The target is the ribosomal silencing factor RsfS from Thermotogota: MDGNIREIVKILYDKEAADIVLLDVSEVSNLTSYFVIATANSDPHMEALRDGILDFLEKHNVPVIYYDKGKGYDWMVIDCGYFIVHIFSNRGREFYALEDLWLNAKRYDVEEIISL

The starting binder is a nanobody, numbered sequentially rather than by an antibody scheme: DVQLVESGGGLVQPGGSLRLSCAYSGSIDDFEVMDWYRQAPGKERELVAGILYGGGGYADSTNYADSVKGRFTISRDSAKNTVYLQMNSLKPEDTAVYYCNARLWGSGGLRRYWGQGTQVTVSS

Folding the sequences together gives this model.
């Protein structure tokens, strides 16, 4: 796990995102290595999380392949290639249950990531 | 790249049935999400049903809005690159433009795609 992912988890944590999860999907996906998953409590909160991460990525010269612009999402994505950030509303987190599709992936909780 | 085309809409009496289709022109990757949304005149677009296929080896996962549970069924035919929405026991309040939406991996990343919509009108 590299320092960029750890810092993104810290940004999510410091901005009070809920249910922060890191999945290592590198052994079960050929398209990416990590999912960073978090929940926002409102549209403004979701936008603040996205914008904070995008600002970090720009300042550290981390390429962004695609991200969801705008607002009103139940599921927002920032795709950086070797990792993808998923920001859900409460409804979206329950509706999609993304981490349940990857039960064989190694799962880290925020305390594990911050202590590394 | 990916194109989504909806079909199967039309005029139907209350209590009737319709099957919507969403055909896509790309290859299906190991991870995909296909959703149906609808928008009635003067209302916000709402999520109706979704089907997820994960690269983790699990079967398709399906979810529905409370307003359509028990009446609508989403399904996928990967051999035909098509997702279906079977709509039974239709009511006037189901009248809307129905949109297919996908989140798929492609050369441009894990992008979201929208179809053009198909009209469903439930009227006596």
């Amino acid at each position: 796990m590299d320092g960029n992912i750890r810092e993104i988890v810290k940004i999510l944590y410091d901005k009070e995102a809920a249910d922060i999860v890191l999945l290592d999907v590198s052994e079960v996906s050929n398209l990416t290595s990590y999912f960073v998953i978090a929940t926002a409590n409102s549209d403004p909160h979701m936008e603040a999380l996205r914008d904070g991460i995008l600002d970090f990525l720009e300042k550290h010269n981390v390429p962004v392949i695609y991200y969801d612009k705008g607002k009103g999402y139940d599921w927002m994505v920032i795709d950086c290639g070797y990792f993808i950030v998923h920001i859900f509303s409460n409804r979206g987190r329950e509706f999609y249950a993304l981490e349940d599709l990857w039960l064989n992936a190694k799962r880290y909780d925020v305390e594990e990531i911050i202590s590394l | 790249d990916v194109q989504l085309v909806e079909s199967g809409g039309g005029l139907v009496q209350p209590g009737g049935s319709l099957r919507l289709s969403c055909a896509y022109s790309g290859s299906i990757d190991d991870f995909e999400v296909m959703d149906w949304y609808r928008q009635a005149p003067g209302k916000e677009r709402e999520l109706v049903a979704g089907i997820l296929y994960g690269g983790g080896g699990y079967a398709d996962s399906t979810n529905y809005a409370d307003s359509v549970k028990g009446r609508f069924t989403i399904s996928r035919d990967s051999a035909k690159n098509t997702v279906y929405l079977q709509m039974n026991s239709l009511k006037p309040e189901d009248t809307a433009v129905y949109y297919c939406n996908a989140r798929l991996w492609g050369s441009g990343g894990l992008r979201r795609y929208w179809g053009q919509g198909t009209q469903v009108t439930v009227s006596s």

The site spans the target's strand residues Tyr66, Trp75, Val77 and Ile84, its helical residues Phe95, Tyr96, Leu98 and Leu101, and nearby loops. The binder's CDR3 covers the strands, while CDR1, CDR2 and the framework meet the helical side. Every structure and binding outcome here is a model's prediction, not a measurement.

Q: What happens with L52Y in CDR2 and R103N and L110V in CDR3?

A: Predicted binding is greatly reduced, with no reliable pose. Originally, binder Leu52 rests against target Tyr96 and Leu101, Arg103 forms a salt bridge with target Asp68, and Leu110 touches target Ile84. Asparagine cannot supply that charge, but this step does not separate the three effects.

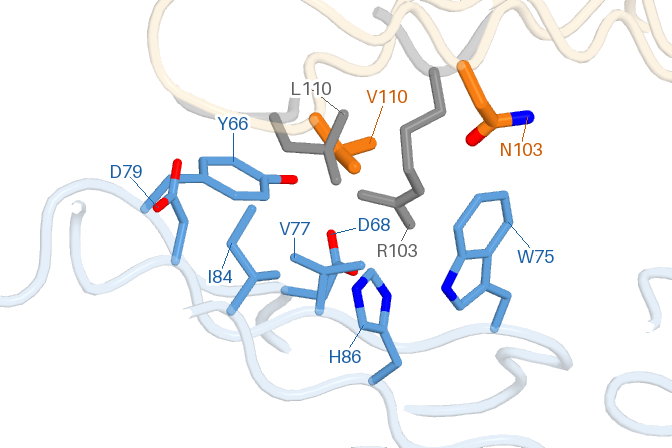
L110V and R103N near target Asp68, Trp75 and Ile84, with old side chains gray, new ones orange and target residues blue. Dashes in these pictures mark polar contacts in a single prediction; some don't hold up in repeat predictions, and the text doesn't count them.

Q: How does Y58E in CDR2 fare with G108Y and L110R in CDR3?

A: The variant is predicted to bind far worse than the start. Binder Glu58 and Tyr108 find no lasting contact. Arg110 reaches target Val77 but loses leucine's packing against Ile84 and its backbone hydrogen bond to Asp79. A charge may suit this largely nonpolar patch poorly.

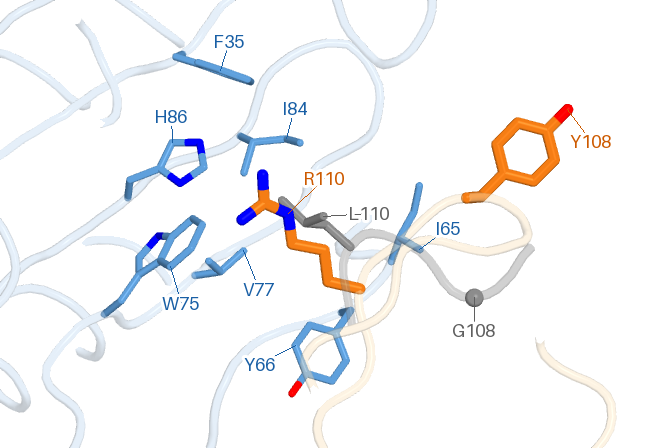
L110R and G108Y near target Ile65, Tyr66, Val77 and Ile84.

Q: What do D30S, E32L and V33A do in CDR1?

A: Predicted binding is improved, making this the best design so far. Binder Glu32 has no stable partner, whereas Leu32 settles against target Trp75 and Leu98, taking over from binder Phe31. Ala33 keeps target Trp75 but loses Tyr96, and Ser30 only grazes the target. Leucine's hydrophobic fit plausibly helps, though it is not tested alone.

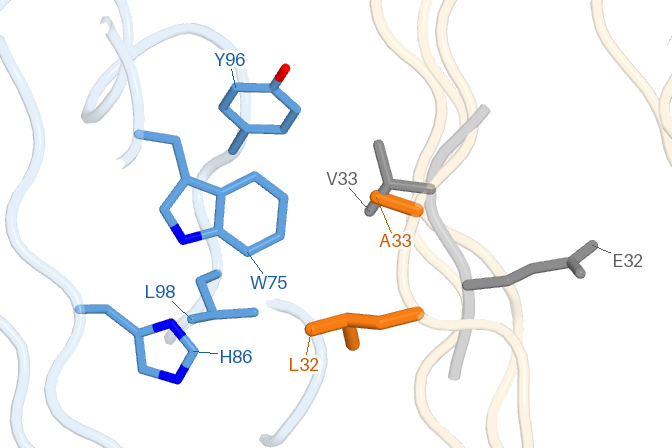
V33A and E32L near target Trp75, Tyr96 and Leu98.

Q: What about L32F in the same loop?

A: Predicted binding is sharply reduced. Leucine's contacts with target Trp75 and Leu98 give way to an uncertain pose. Both side chains are hydrophobic, so the ring's size or shape is the likely difficulty.

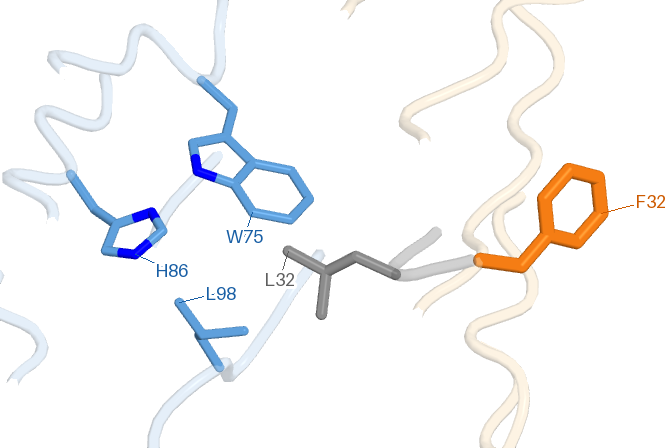
L32F near target Trp75, His86 and Leu98.

Q: What follows from G54N in CDR2?

A: This design is predicted to bind much worse and cannot be placed confidently. Binder Gly54 only brushes target Leu101, so its contacts do not explain the loss.

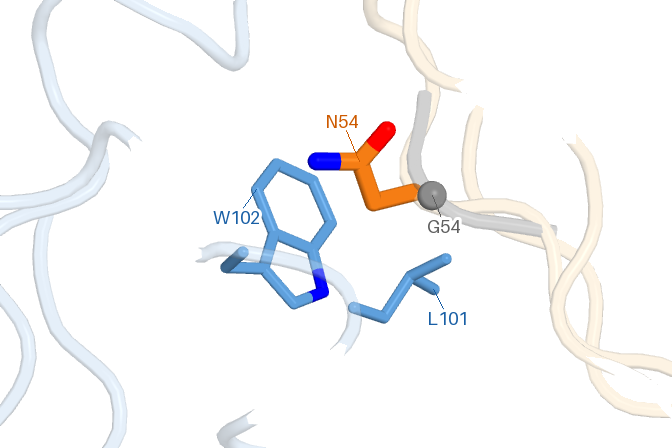
G54N laid onto the earlier pose, near target Leu101 and Trp102.

Q: How do L32D, Y58G and G106R, one in each CDR, fare together?

A: Predicted binding is greatly reduced, and no dependable pose emerges. Aspartate puts a charge where leucine meets target Trp75 and Leu98, while glycine removes the tyrosine that hydrogen-bonds to target Asn104. Either could matter, as could replacing binder Gly106, although it has no persistent contact.

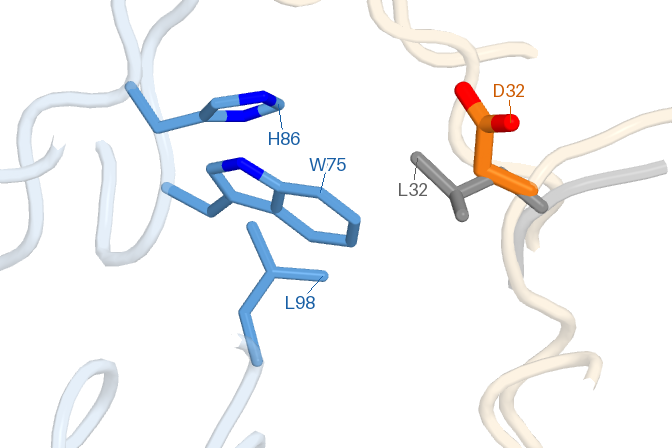
L32D laid onto the earlier pose, near target Trp75 and Leu98.

Q: What does G108S do in CDR3?

A: It is predicted to bind far worse. The binder shifts: position 108 skims target Leu31 instead of Ile65 and Tyr66, and binder Leu52 loses target Leu101. Glycine may allow a loop shape that serine disfavors.

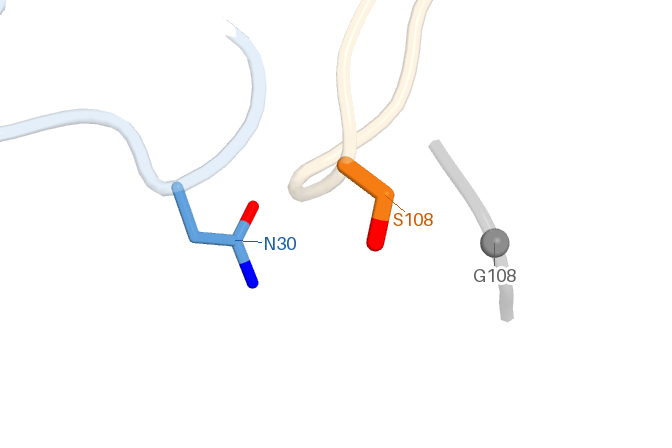
G108S near target Asn30, with the old binder laid onto the new pose.

Q: What comes of G54I in CDR2 with L110F in CDR3?

A: Predicted binding is essentially unchanged, and neither replacement is kept. Binder Ile54 now packs against target Leu101 and Trp102. Phe110 retains leucine's contacts and adds target Trp75, Val77 and His86. Elsewhere, binder Phe31 and Trp105 gain packing while Leu32, Leu52 and Tyr58 lose some, so gains and losses may cancel.

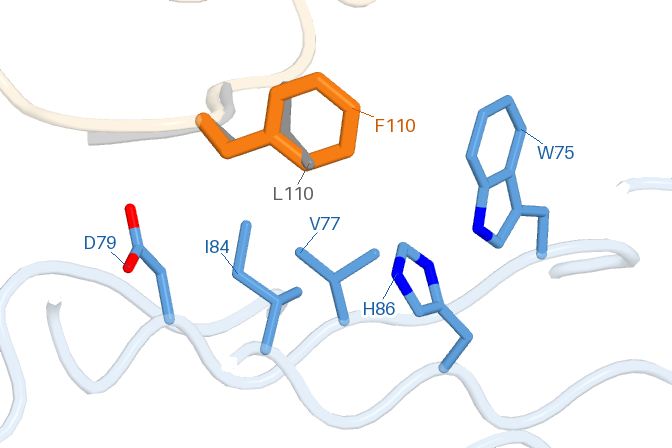
L110F near target Trp75, Val77, Asp79, Ile84 and His86.

Q: How about D29I in CDR1 and L52S in CDR2?

A: Predicted binding is strongly reduced. The pose moves, and although binder Ile29 makes firmer contact with target Leu31, Ser52 keeps only target Leu101, losing Trp75 and Leu98. A small polar side chain probably cannot span this hydrophobic surface.

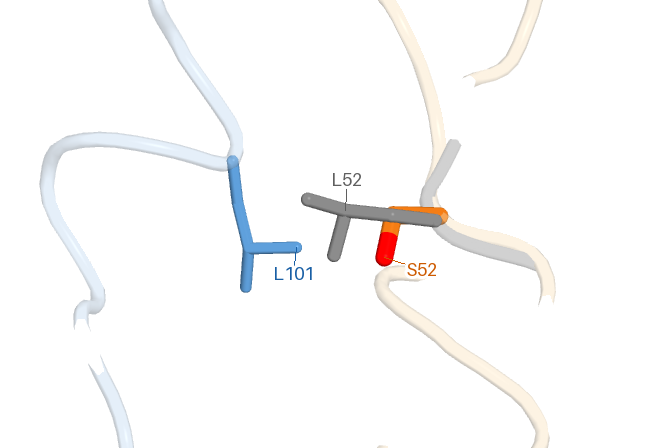
L52S near target Leu101, with the old binder laid onto the new pose.

Q: What is the effect of G55A in CDR2?

A: The variant is predicted to bind better and becomes the best design so far. Where glycine hardly reaches target Trp102, alanine packs against it, and binder Tyr58 now does too. The added methyl group seems to supply useful nonpolar contact with the tryptophan, even as binder Trp105 loses target Phe35.

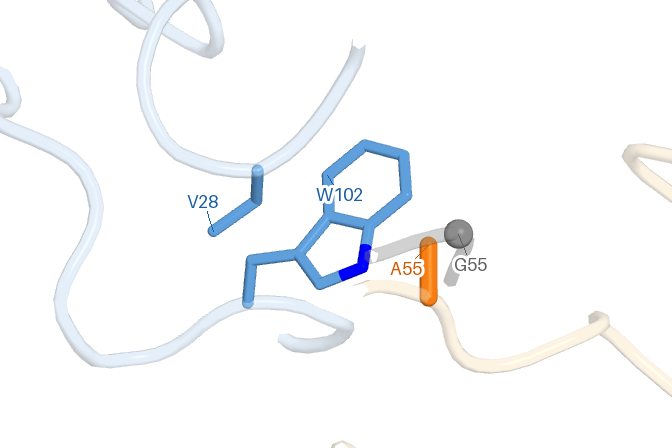
G55A near target Val28 and Trp102.

Q: What happens with G54Y and A55G in CDR2 plus W105M in CDR3?

A: Predicted binding is greatly reduced, leaving the pose unresolved. This step removes the methyl group against target Trp102, adds bulk beside it, and replaces the binder tryptophan that covers target Leu31 and Ile84. Any of these might contribute.

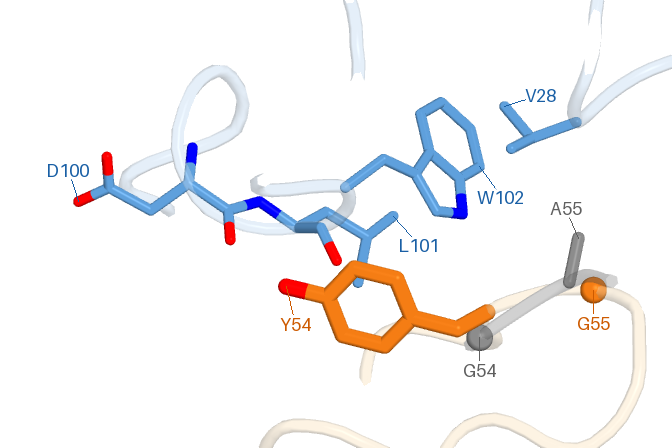
G54Y and A55G laid onto the earlier pose, near target Leu101 and Trp102.

Q: What do D35S, L52G and L110G do across the three CDRs?

A: The design is predicted to bind far worse, with no trustworthy pose. Binder Asp35 normally hydrogen-bonds to target Tyr96, while the two leucines cover the target's helical patch and Ile84. Glycines offer no side chains, so both regions probably lose packing.

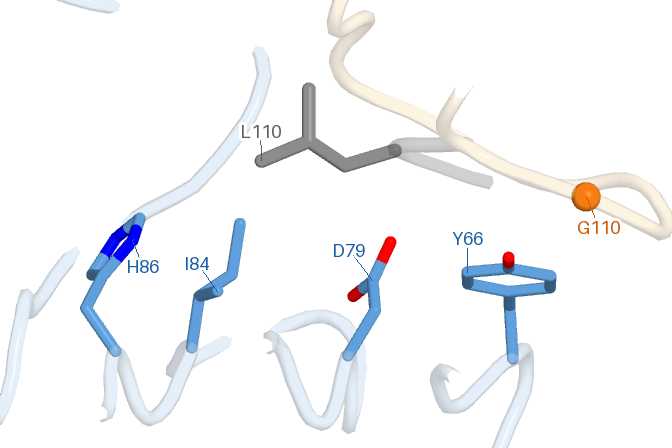
L110G laid onto the earlier pose, near target Asp79 and Ile84.

Q: How does Y58M in CDR2 fare with W105H in CDR3?

A: Predicted binding is reduced. Methionine loses tyrosine's packing against target Trp102 and its hydrogen bonds to Asn104. Histidine keeps target Leu31 but no longer reaches Ile84. The larger aromatic side chains appear better able to bridge these partners.

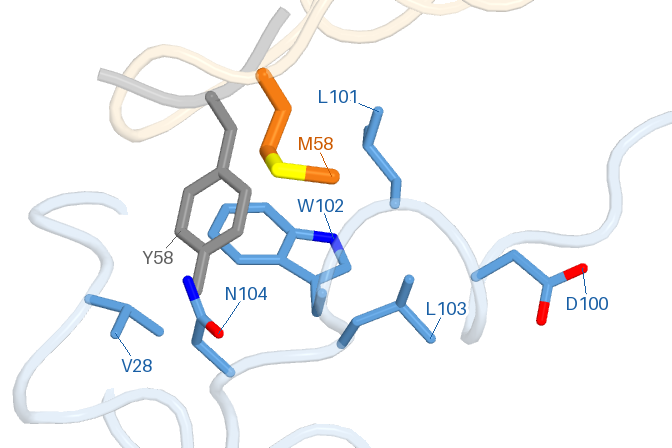
Y58M near target Leu101, Trp102, Leu103 and Asn104.

Q: What about A33I in CDR1 with G108L in CDR3?

A: This pair is predicted to bind worse. Binder Ile33 keeps target Trp75 and adds Tyr96, which also gains a hydrogen bond from binder Tyr37. Leu108, like glycine, only grazes target Ile65 and Tyr66. The contacts do not explain the decline, though G108S also suggests that this loop prefers glycine.

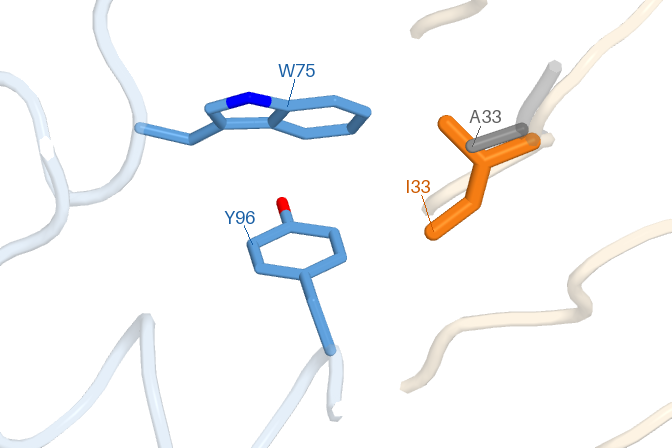
A33I near target Trp75 and Tyr96.

Q: What results from D29I in CDR1 and W105M in CDR3?

A: Predicted binding is sharply reduced, and the binder's placement is uncertain. Both original residues lie against target Leu31, with tryptophan also reaching Ile84. Methionine may be a poor substitute for that broad ring, but neither replacement is tested alone.

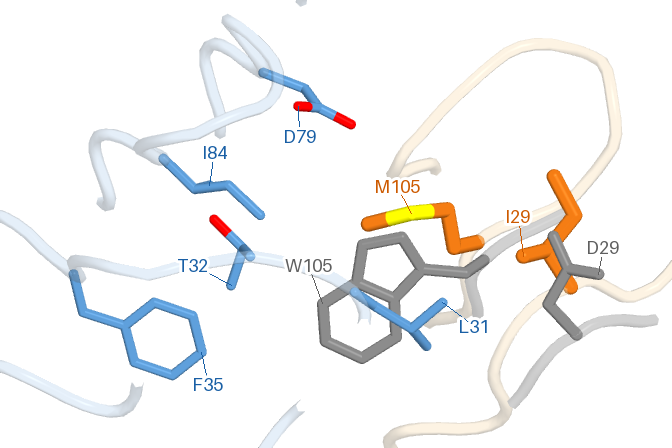
W105M and D29I laid onto the earlier pose, near target Leu31 and Ile84.

Q: What do R103Q and R112M do in CDR3?

A: The variant is predicted to bind worse. Gln103 still touches target Trp75 and Met112 lies against target Tyr73, but the salt bridge to Asp68 and both hydrogen bonds to the Trp75 backbone disappear. Extra packing by binder Leu52 and Leu110 apparently cannot compensate.

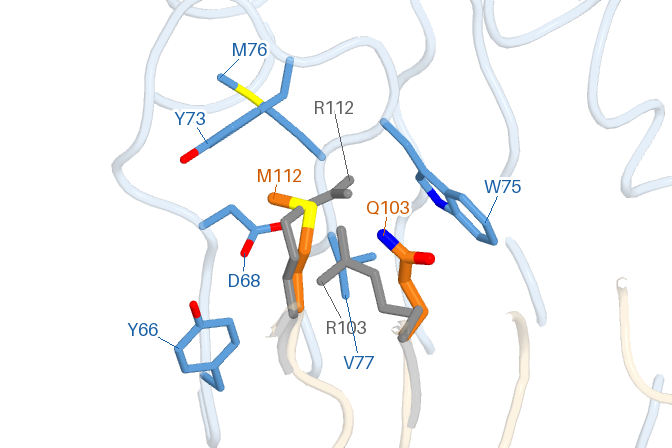
R103Q and R112M near target Asp68, Tyr73 and Trp75.

Q: How do G106S and G109A fare in CDR3?

A: Predicted binding is improved, and both replacements are kept. Binder Ala109 packs against target Ile65 and Tyr66, where glycine makes only glancing contact with the target. Binder Arg112 gains a backbone hydrogen bond to target Tyr66, and Leu52 gains target Trp75. Position 106 still has no steady partner, so alanine is the likelier contributor, although serine could influence loop shape.

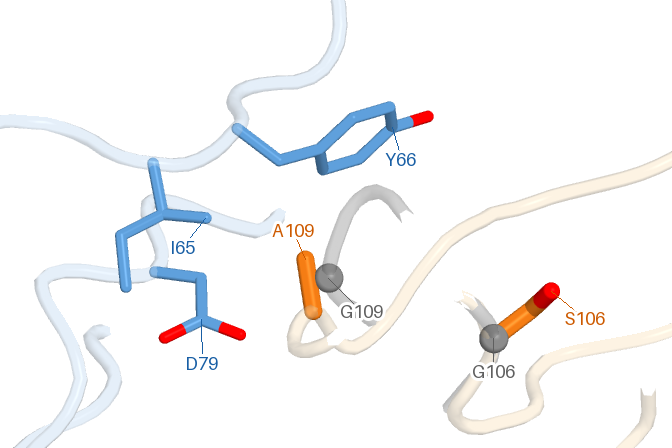
G109A and G106S near target Ile65, Tyr66 and Asp79.

The overall best design carries D30S, E32L, V33A, G55A, G106S and G109A, and is predicted to bind far better than the start, with a confidently modelled interface: DVQLVESGGGLVQPGGSLRLSCAYSGSIDSFLAMDWYRQAPGKERELVAGILYGAGGYADSTNYADSVKGRFTISRDSAKNTVYLQMNSLKPEDTAVYYCNARLWSSGALRRYWGQGTQVTVSS

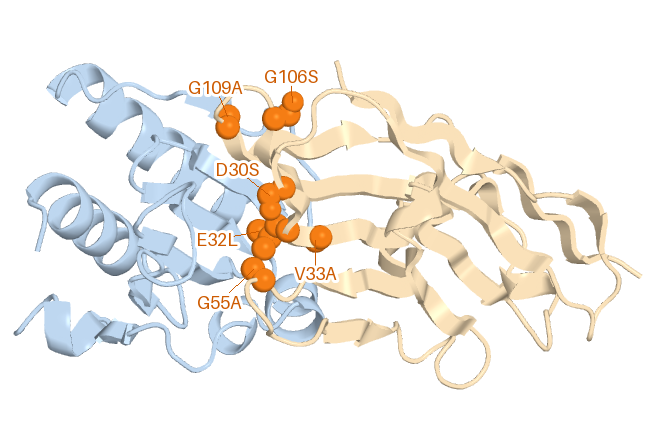
The whole final complex, with the target pale blue, the binder pale orange and side chains that differ from the start as orange spheres.

For this target, the predictions favor closely fitted hydrophobic side chains. Binder Leu32, Ala33 and Leu52 gather around target Trp75, with both leucines reaching Leu98. Binder Trp105 and Leu110 cover target Ile84, and framework Leu47 meets target Phe95 and Tyr96. Alanines at binder positions 55 and 109 add small contacts with target Trp102 and with Ile65 and Tyr66, respectively.

The favored designs also keep their polar links: binder Arg103 to target Asp68, Arg103 and Arg112 to the target's Trp75 backbone, Asp35 to target Tyr96, Tyr58 to target Asn104, and Asn63 to the target's Phe95 backbone.

The predictions argue most directly against phenylalanine at binder position 32, asparagine at 54 and serine at 108. Combined replacements also caution against shrinking binder Leu52 or Trp105, shrinking or charging Leu110, and giving up Tyr58 or the arginines at 103 and 112. Added bulk can create contacts without improving predicted binding, so the predictions favor modest nonpolar additions that leave the polar links intact.